A surface crowded with aspartates and glutamates is hard to bind: its carboxylates are well hydrated, and a partner must make up for the water it displaces. The site considered here, on an SMI1/KNR4 family protein from Gimesia, mixes such acids with a few basic residues, exposed glycines and aromatic rings. The problem is to fit a 91-residue helical minibinder to this uneven chemistry.

Target sequence: MIEQKLHELGVIISNDTVHNEAELLREYEALTGHTLPVTYRHFLLKFKTSMYFDNMIVYRPLESSPWDSDGTQGLDEFYGLTLGANQDTGLSTLPKKYSTYLDRVPYSVVPIAEAPGGNQICLGVESPVEGKIFFWDHEDEREIMGEHKNDFENMYLIANTFEDFIGSLMIDNSAPDSDDDDGIVSTWFSDDLDL

Starting binder: QAEQLRLRLFRLRRQYDDVEAALRKAERDYYRRQGRGDDDGERTQRRRQLIRQLEAQAAELDEQMEAVEEAEREYELEERRRRGRPDERRQ

Folding the sequences together gives this model.
Amino acid sequence: MIEQKLHELGVIISNDTVHNEAELLREYEALTGHTLPVTYRHFLLKFKTSMYFDNMIVYRPLESSPWDSDGTQGLDEFYGLTLGANQDTGLSTLPKKYSTYLDRVPYSVVPIAEAPGGNQICLGVESPVEGKIFFWDHEDEREIMGEHKNDFENMYLIANTFEDFIGSLMIDNSAPDSDDDDGIVSTWFSDDLDL
Amino acid sequence: QAEQLRLRLFRLRRQYDDVEAALRKAERDYYRRQGRGDDDGERTQRRRQLIRQLEAQAAELDEQMEAVEEAEREYELEERRRRGRPDERRQ
């Protein structure tokens, strides 16, 4: 079951104060103009809020991308319908990420999860990609406009269904506890924002 | 030119994505560890300093993106005036 799988991965979630999830889902679908795949709708109604993990979470995608490391990619966060009690935790939401990436990701997908490095995990919401899970490579962003509004050149298939994606998640035990100190400070001290 | 403004905005958004993702990760790491109580005072200070650095970088990129977006709006308004108001040009 998905609930047991998330528990085994060390999910951090606080959703017990949210009781308007059906309304929030309707608002999100109205915002995007899409009806979400059934299994994903059930996932959102059950878990409601954004969530993250007490472990490093990875998966093996069906297609390799430039971001693969030993055939795996990371997962940092699932976006929820709302934050609930997770205010000020650095989490985001489905509506916020939809708005952030509107006209940046293909029209037929919506972002549903955060991958490391500013990349997005997206769900197909229209034929022929409905239900499929994709990795969006932000370093190779396409101009999404006009006749190119469904440009998938920087998209890589992760899984054919949301259920398969969840089932593929695993803990990366090669990353010790100090990996939270991953050298980001040293990287950004040399970043001269001379844009 | 409008094309140069779009290319600059595109590059700024890419850099902003990098910084924003790092900031959100640093925030999640900070609150996760604070809730567990497993950071010492020195680690806590380093995490807060990283967050402040990333916030400053994000604010700088955001400011530059706003400037480019304002320039784009001004260009679009001028194009609309040229295209949509022939009779005002006579007055």

All structures and outcomes here are computed predictions, untested by experiment. Each variant is made from the baseline, the best design so far, and compared with it. Mutations are always in the binder.

## Variant 1: Ala21→Pro

Ala21→Pro is predicted to boost binding. Alanine, in the first helix, only grazes the target's Glu114, Gly117 and Gly118, whereas proline rests against Glu114 and Gly118. Proline often disrupts helices, but here its compact ring may fill space that alanine leaves open. Binder Arg28 also trades a salt bridge with target Asp76 for a hydrogen bond to the Gly90 backbone, and binder Arg43 pairs with target Asp180. This variant becomes the baseline.

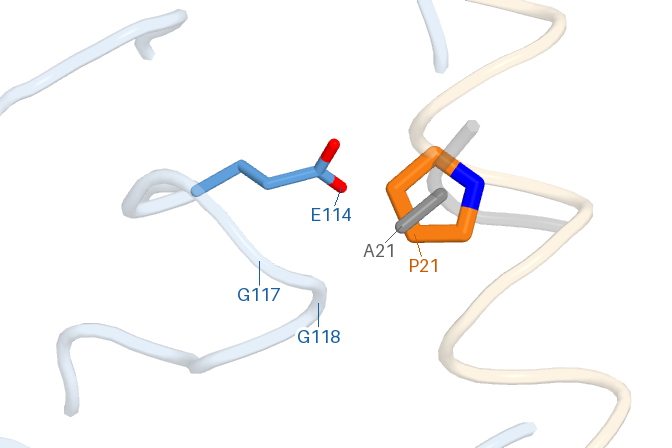
Ala21→Pro beside target Glu114, Gly117 and Gly118, with the old side chain in gray, the new one in orange and target residues in blue. Only one of the repeated predictions is pictured each time, with dashes for its possible hydrogen bonds; the text goes by what most predictions agree on, which may be fewer bonds.

## Variant 2: Arg33→Tyr

Arg33→Tyr is expected to hurt badly, and no reliable complex is obtained. In the baseline this first-helix arginine only brushes target Asp179, so direct contacts explain little. Its charge may matter nonetheless, since it pairs with target Asp177 and Asp180 in the starting design.

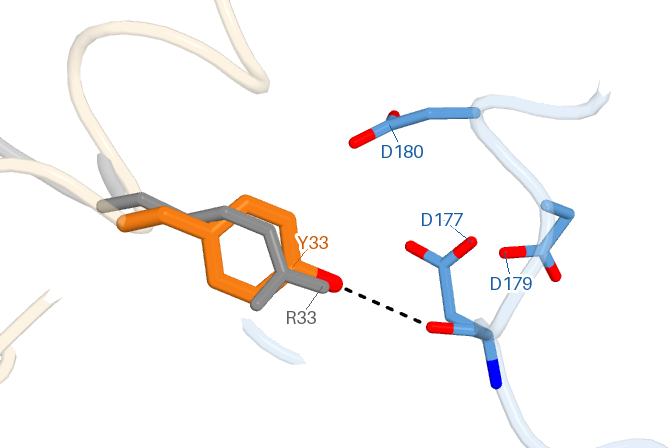
Arg33→Tyr near target Asp177, Asp179 and Asp180.

## Variant 3: Phe10→Trp/Arg13→Asp/Asp17→Gly

With Phe10→Trp/Arg13→Asp/Asp17→Gly, the binder is predicted to bind far worse, and its placement becomes uncertain. In the baseline, Phe10 lies against target Glu141 and Glu143, and Arg13 against target Arg104 despite their like charges. Asp17 forms a salt bridge with that same Arg104 and a hydrogen bond with target Tyr101. Glycine forfeits both and tends to loosen a helix, but the three mutations cannot be judged separately.

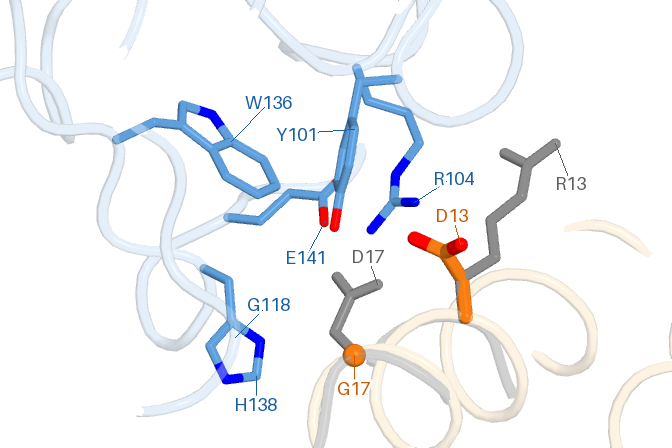
Arg13→Asp and Asp17→Gly laid onto the baseline pose, near target Tyr101, Arg104, His138 and Glu141.

## Variant 4: Ala56→Val

Ala56→Val leaves predicted binding essentially unchanged. Neither side chain makes lasting contact with the target from this position in the second helix, so the added bulk has nothing to engage. The baseline keeps alanine.

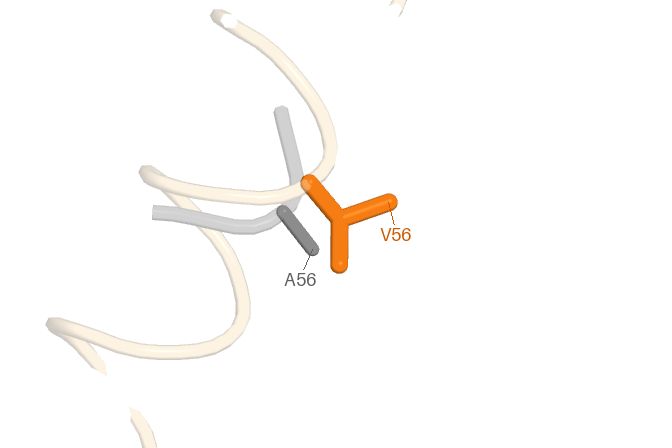
Ala56→Val, with no target residue close enough to draw.

## Variant 5: Asp18→Gln/Glu20→Val/Tyr31→His

Asp18→Gln/Glu20→Val/Tyr31→His is predicted to diminish binding sharply, leaving no dependable binding mode. In the baseline, Asp18 hydrogen-bonds to target His138 and touches Trp188, Glu20 pairs with target Lys97, and Tyr31 leans on target Thr89. Valine cannot replace the Lys97 salt bridge, which is one possible cause among these simultaneous changes.

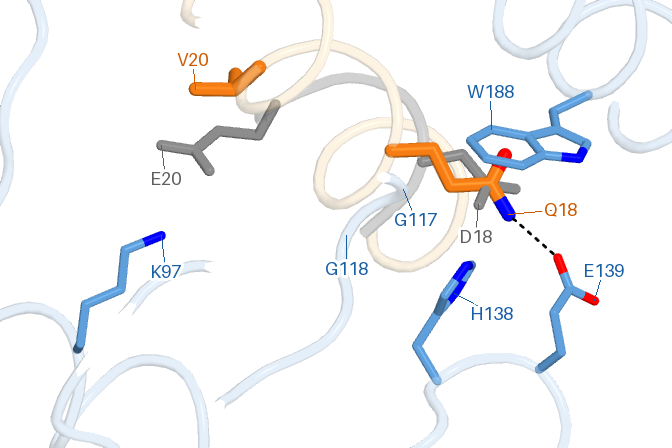
Asp18→Gln and Glu20→Val near target Lys97, His138, Glu139 and Trp188.

## Variant 6: Asp17→Asn

Asp17→Asn is expected to hurt. The amide keeps the hydrogen bond to target Tyr101 and the contact with His138, adds a hydrogen bond to the Gly118 backbone, and avoids repulsion from Glu141. It gives up the salt bridge with target Arg104, however, while binder Arg43 loses its pairing with target Asp180. Because the side chain hardly changes shape, the result suggests that the charge facing Arg104 outweighs the extra hydrogen bond.

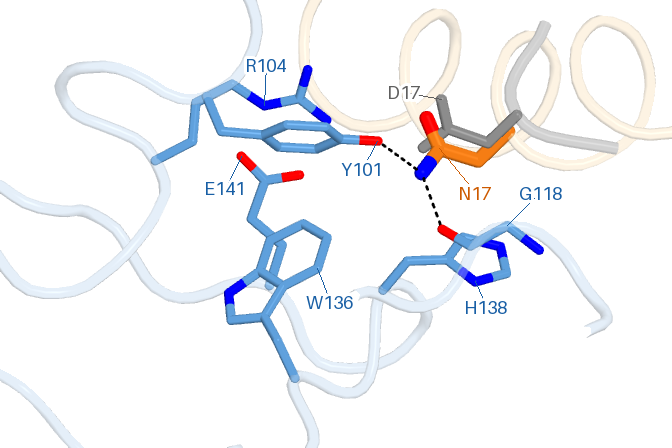
Asp17→Asn among target Tyr101, Arg104, Gly118, His138 and Glu141.

## Variant 7: Ala22→Glu/Asp29→Glu/Leu50→Gly

The Ala22→Glu/Asp29→Glu/Leu50→Gly variant is predicted to bind worse. Glu22 loses alanine's contact with target Trp188, and Glu29 brings a negative charge close to target Asp179. Gly50, like the leucine, only skims target Val185, though it may weaken the second helix. Binder Pro21, Glu27 and Arg32 also lose some packing. Any of the three mutations could contribute.

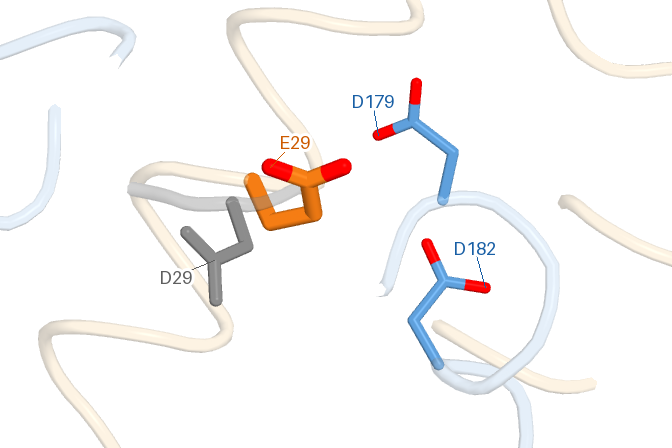
Asp29→Glu near target Asp179 and Asp182.

## Variant 8: Leu12→Arg/Gln15→Asn/Arg24→Leu

A large loss of binding is predicted for Leu12→Arg/Gln15→Asn/Arg24→Leu, which cannot be positioned reliably on the target. Leu12 has no persistent contact, and Gln15 touches target Leu193. Arg24 does much more, forming salt bridges with target Glu77 and Glu114 and a hydrogen bond to the Gly90 backbone. Leucine can make none of these bonds, so it is the likeliest cause, although it is not isolated here.

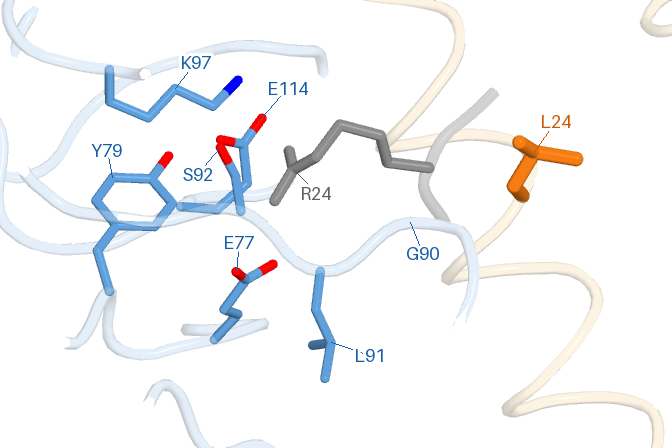
Arg24→Leu near target Glu77, Gly90, Ser92, Lys97 and Glu114.

## Variant 9: Arg24→Asn

Arg24→Asn alone is expected to hurt severely, again without a credible complex. Asparagine is polar, but it is short and neutral. Together with the leucine variant, this suggests that spanning target Glu77 and Glu114 takes arginine's reach and positive charge, even with target Lys97 nearby.

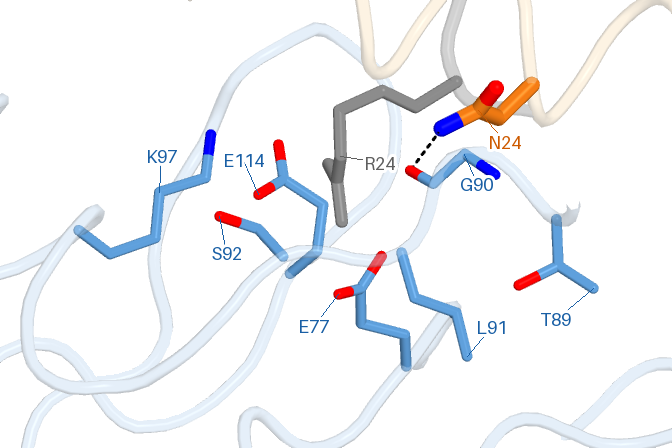
Arg24→Asn near target Glu77, Gly90, Lys97 and Glu114.

## Variant 10: Arg14→Glu

Arg14→Glu is predicted to diminish binding greatly, and the binder finds no well-defined position. This first-helix arginine lies along target Glu139 and donates a hydrogen bond to its backbone. Glutamate cannot donate that bond and is probably repelled by the acidic loop of Glu139, Asp140 and Glu141.

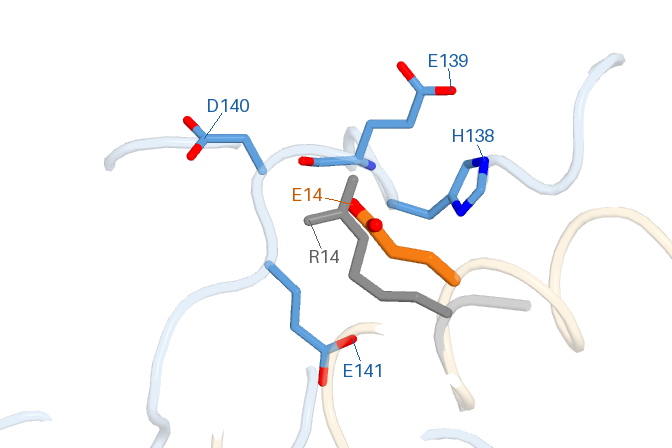
Arg14→Glu beside target His138, Glu139, Asp140 and Glu141.

## Variant 11: Arg14→His/Glu27→Asp/Arg28→Ala

Arg14→His/Glu27→Asp/Arg28→Ala is predicted to bind much worse, with no trustworthy arrangement of the two chains. Histidine may not reproduce Arg14's bond to the target's Glu139 backbone, and aspartate shortens a side chain that rests on target Gly90. Alanine removes Arg28's salt bridge with target Glu77, its hydrogen bond to the Gly90 backbone and most of the surface it lays against Tyr52 and Leu91. Losing two arginines is a plausible cause, but each mutation's share is unknown.

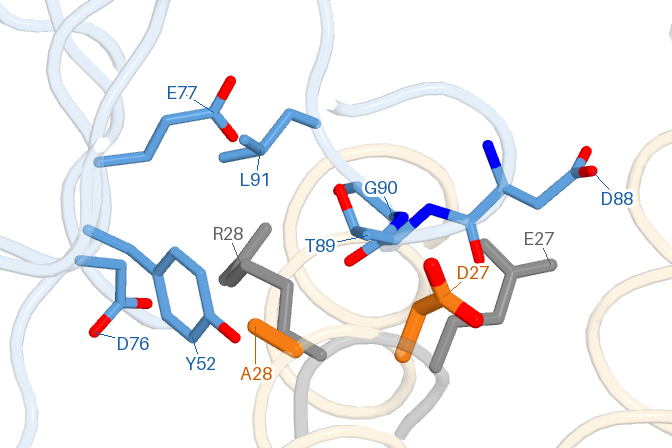
Glu27→Asp and Arg28→Ala laid onto the baseline pose, near target Tyr52, Asp76, Glu77, Gly90 and Leu91.

## Variant 12: Leu12→Val

Leu12→Val is expected to hurt. Neither residue engages the target consistently, so contacts do not explain the result. Valine's lower helix propensity could play a part in this first-helix position.

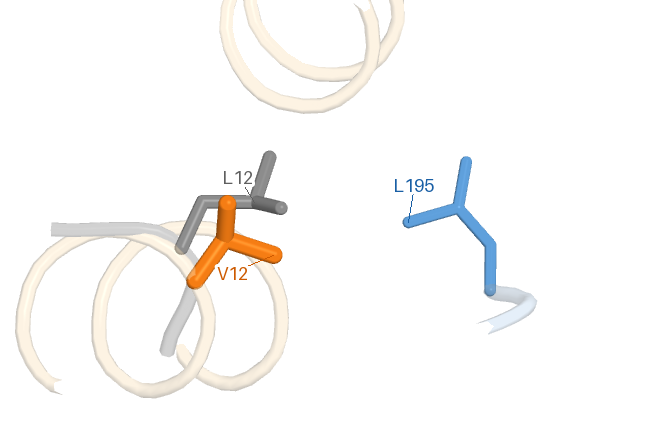
Leu12→Val near target Leu195.

## Variant 13: Arg32→Trp

Arg32→Trp is predicted to diminish binding drastically, leaving the docking unresolved. From the first helix, Arg32 lies against target Ile12 and forms a salt bridge with Asp54. Tryptophan offers nonpolar surface but no charge, and its rigid ring may fit poorly where the flexible arginine sits.

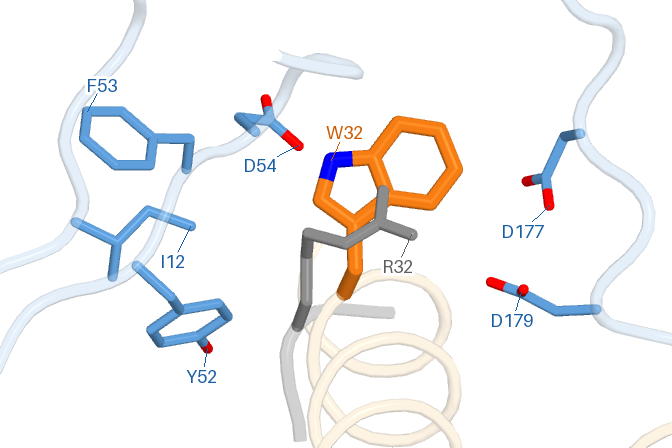
Arg32→Trp laid onto the baseline pose, near target Ile12, Tyr52 and Asp54.

## Variant 14: Arg8→Tyr/Arg43→Tyr/Arg46→Leu

Arg8→Tyr/Arg43→Tyr/Arg46→Leu is expected neither to help nor to hurt appreciably. Position 8 loses a glancing contact with target Leu195, and position 46 gains one with Val185. Tyr43, in the second helix, gives up the salt bridge to target Asp180. These arginines appear peripheral, which suggests that the location of a positive charge matters more than the total. The baseline is retained.

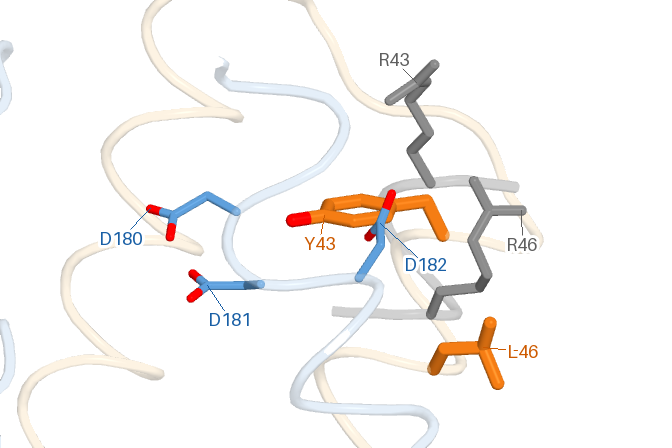
Arg43→Tyr and Arg46→Leu near target Asp180, Asp181 and Asp182.

## Variant 15: Arg32→Gln

With Arg32→Gln, the binder is predicted to bind far worse. Glutamine still reaches target Asp54, but a neutral hydrogen bond replaces the salt bridge, and the contact with target Ile12 disappears. A new salt bridge between binder Arg46 and target Asp182 does not compensate. Since tryptophan also fares badly, bulk alone is an unlikely explanation, and the position seems to need a long, positively charged side chain.

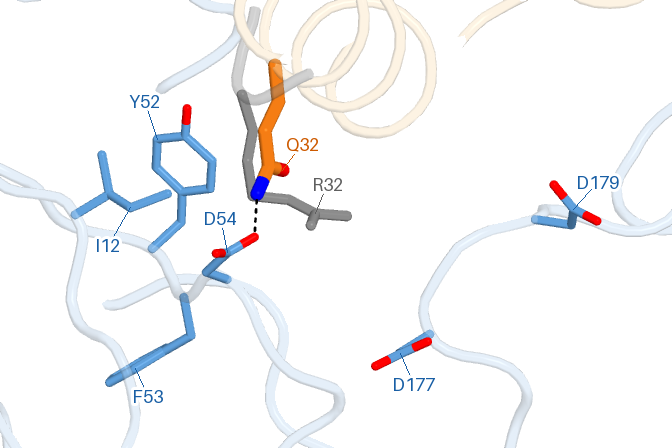
Arg32→Gln near target Ile12, Tyr52 and Asp54.

## Variant 16: Asp18→Tyr/Pro21→Ser/Asp87→Asn

Asp18→Tyr/Pro21→Ser/Asp87→Asn is predicted to boost binding. Tyr18 gives up aspartate's hydrogen bond to target His138, but escapes repulsion from Glu139 and sets its ring against Gly117 and Trp188. Ser21 exchanges proline's packing for a hydrogen bond to target Glu114. Position 87, in a binder loop, stays out of steady contact.

Elsewhere, binder Arg13 gains a salt bridge with target Glu141, and Arg28 regains Asp76 while losing its bond to the Gly90 backbone. The changes at 18 and 21 both make chemical sense, though neither can be credited alone. All three mutations enter the new baseline.

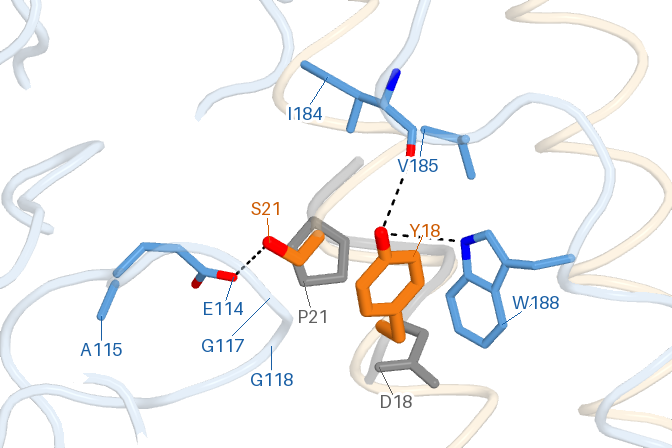
Asp18→Tyr and Pro21→Ser near target Glu114, Gly117, Gly118 and Trp188.

## Variant 17: Tyr31→Pro

Tyr31→Pro is expected to hurt greatly, and no convincing complex emerges. Tyr31 hydrogen-bonds to the backbone of target Asp88 and lies against Asp88 and Thr89. Proline cannot donate that bond, and it may also distort this stretch of the first helix, close to binder Arg28 and Arg32.

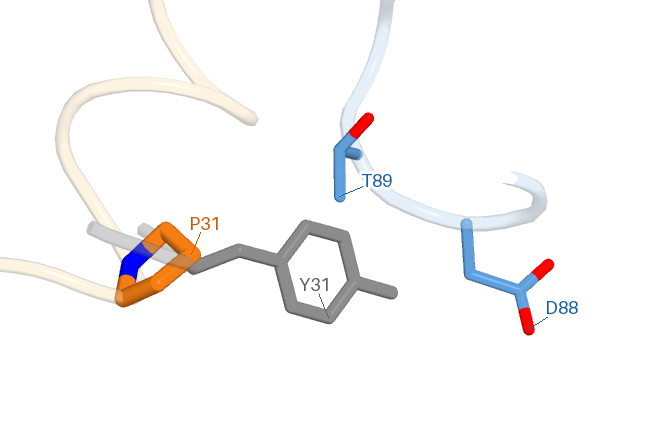
Tyr31→Pro laid onto the baseline pose, beside target Asp88 and Thr89.

## Variant 18: Tyr31→Asn

Tyr31→Asn is predicted to bind about as well as the baseline. Asparagine preserves the hydrogen bond to the target's Asp88 backbone and the contact with Thr89, so the aromatic ring appears dispensable. Binder Val19 and Gln57 now touch target Trp188, and binder Arg47 pairs with target Asp179, with no net benefit. Tyrosine stays.

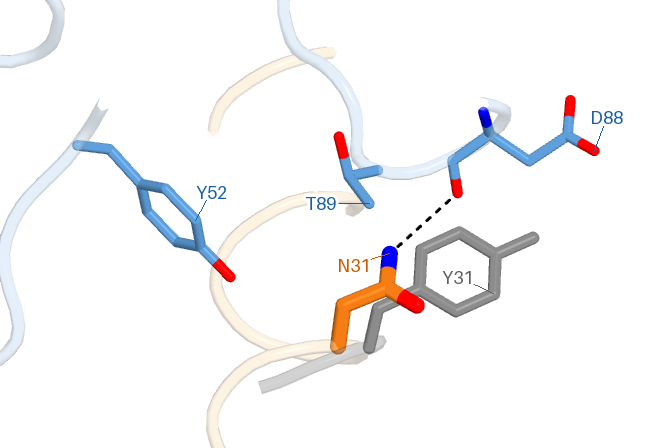
Tyr31→Asn near target Tyr52, Asp88 and Thr89.

## The resulting design

The best design is variant 16, which differs from the start by Asp18→Tyr/Ala21→Ser/Asp87→Asn. It is predicted to bind far better than the starting binder, and its interface is modelled with confidence.

Final binder: QAEQLRLRLFRLRRQYDYVESALRKAERDYYRRQGRGDDDGERTQRRRQLIRQLEAQAAELDEQMEAVEEAEREYELEERRRRGRPNERRQ

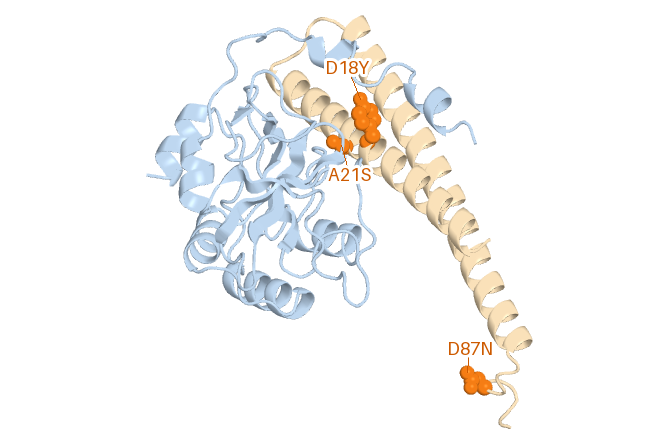
The final complex, with the target in pale blue, the binder in pale orange and side chains that differ from the start as orange spheres.

The predictions favor an interface carried by the first helix, with charges matched to particular partners. Binder Arg24 spans target Glu77 and Glu114, Arg32 meets Asp54 and Ile12, Arg14 lies along Glu139, and Asp17 pairs with Arg104. Single mutations support each of these positions. Arg33 also seems worth keeping despite its sparse contacts, while the evidence for Arg28, facing target Asp76 and Glu77, comes only from its contacts and a combined variant.

Between these charges, the predictions favor a small side chain at binder position 21 that can rest against or hydrogen-bond to target Glu114 and, more tentatively, an aromatic ring at 18 against target Gly117 and Trp188. Position 31 accepts either tyrosine or asparagine as a donor to the target's Asp88 backbone, and positions 8, 43, 46 and 56 appear tolerant. The changes to avoid are neutralizing or reversing the key charges, adding acids beside the target's carboxylates, and placing proline at 31 or valine at 12.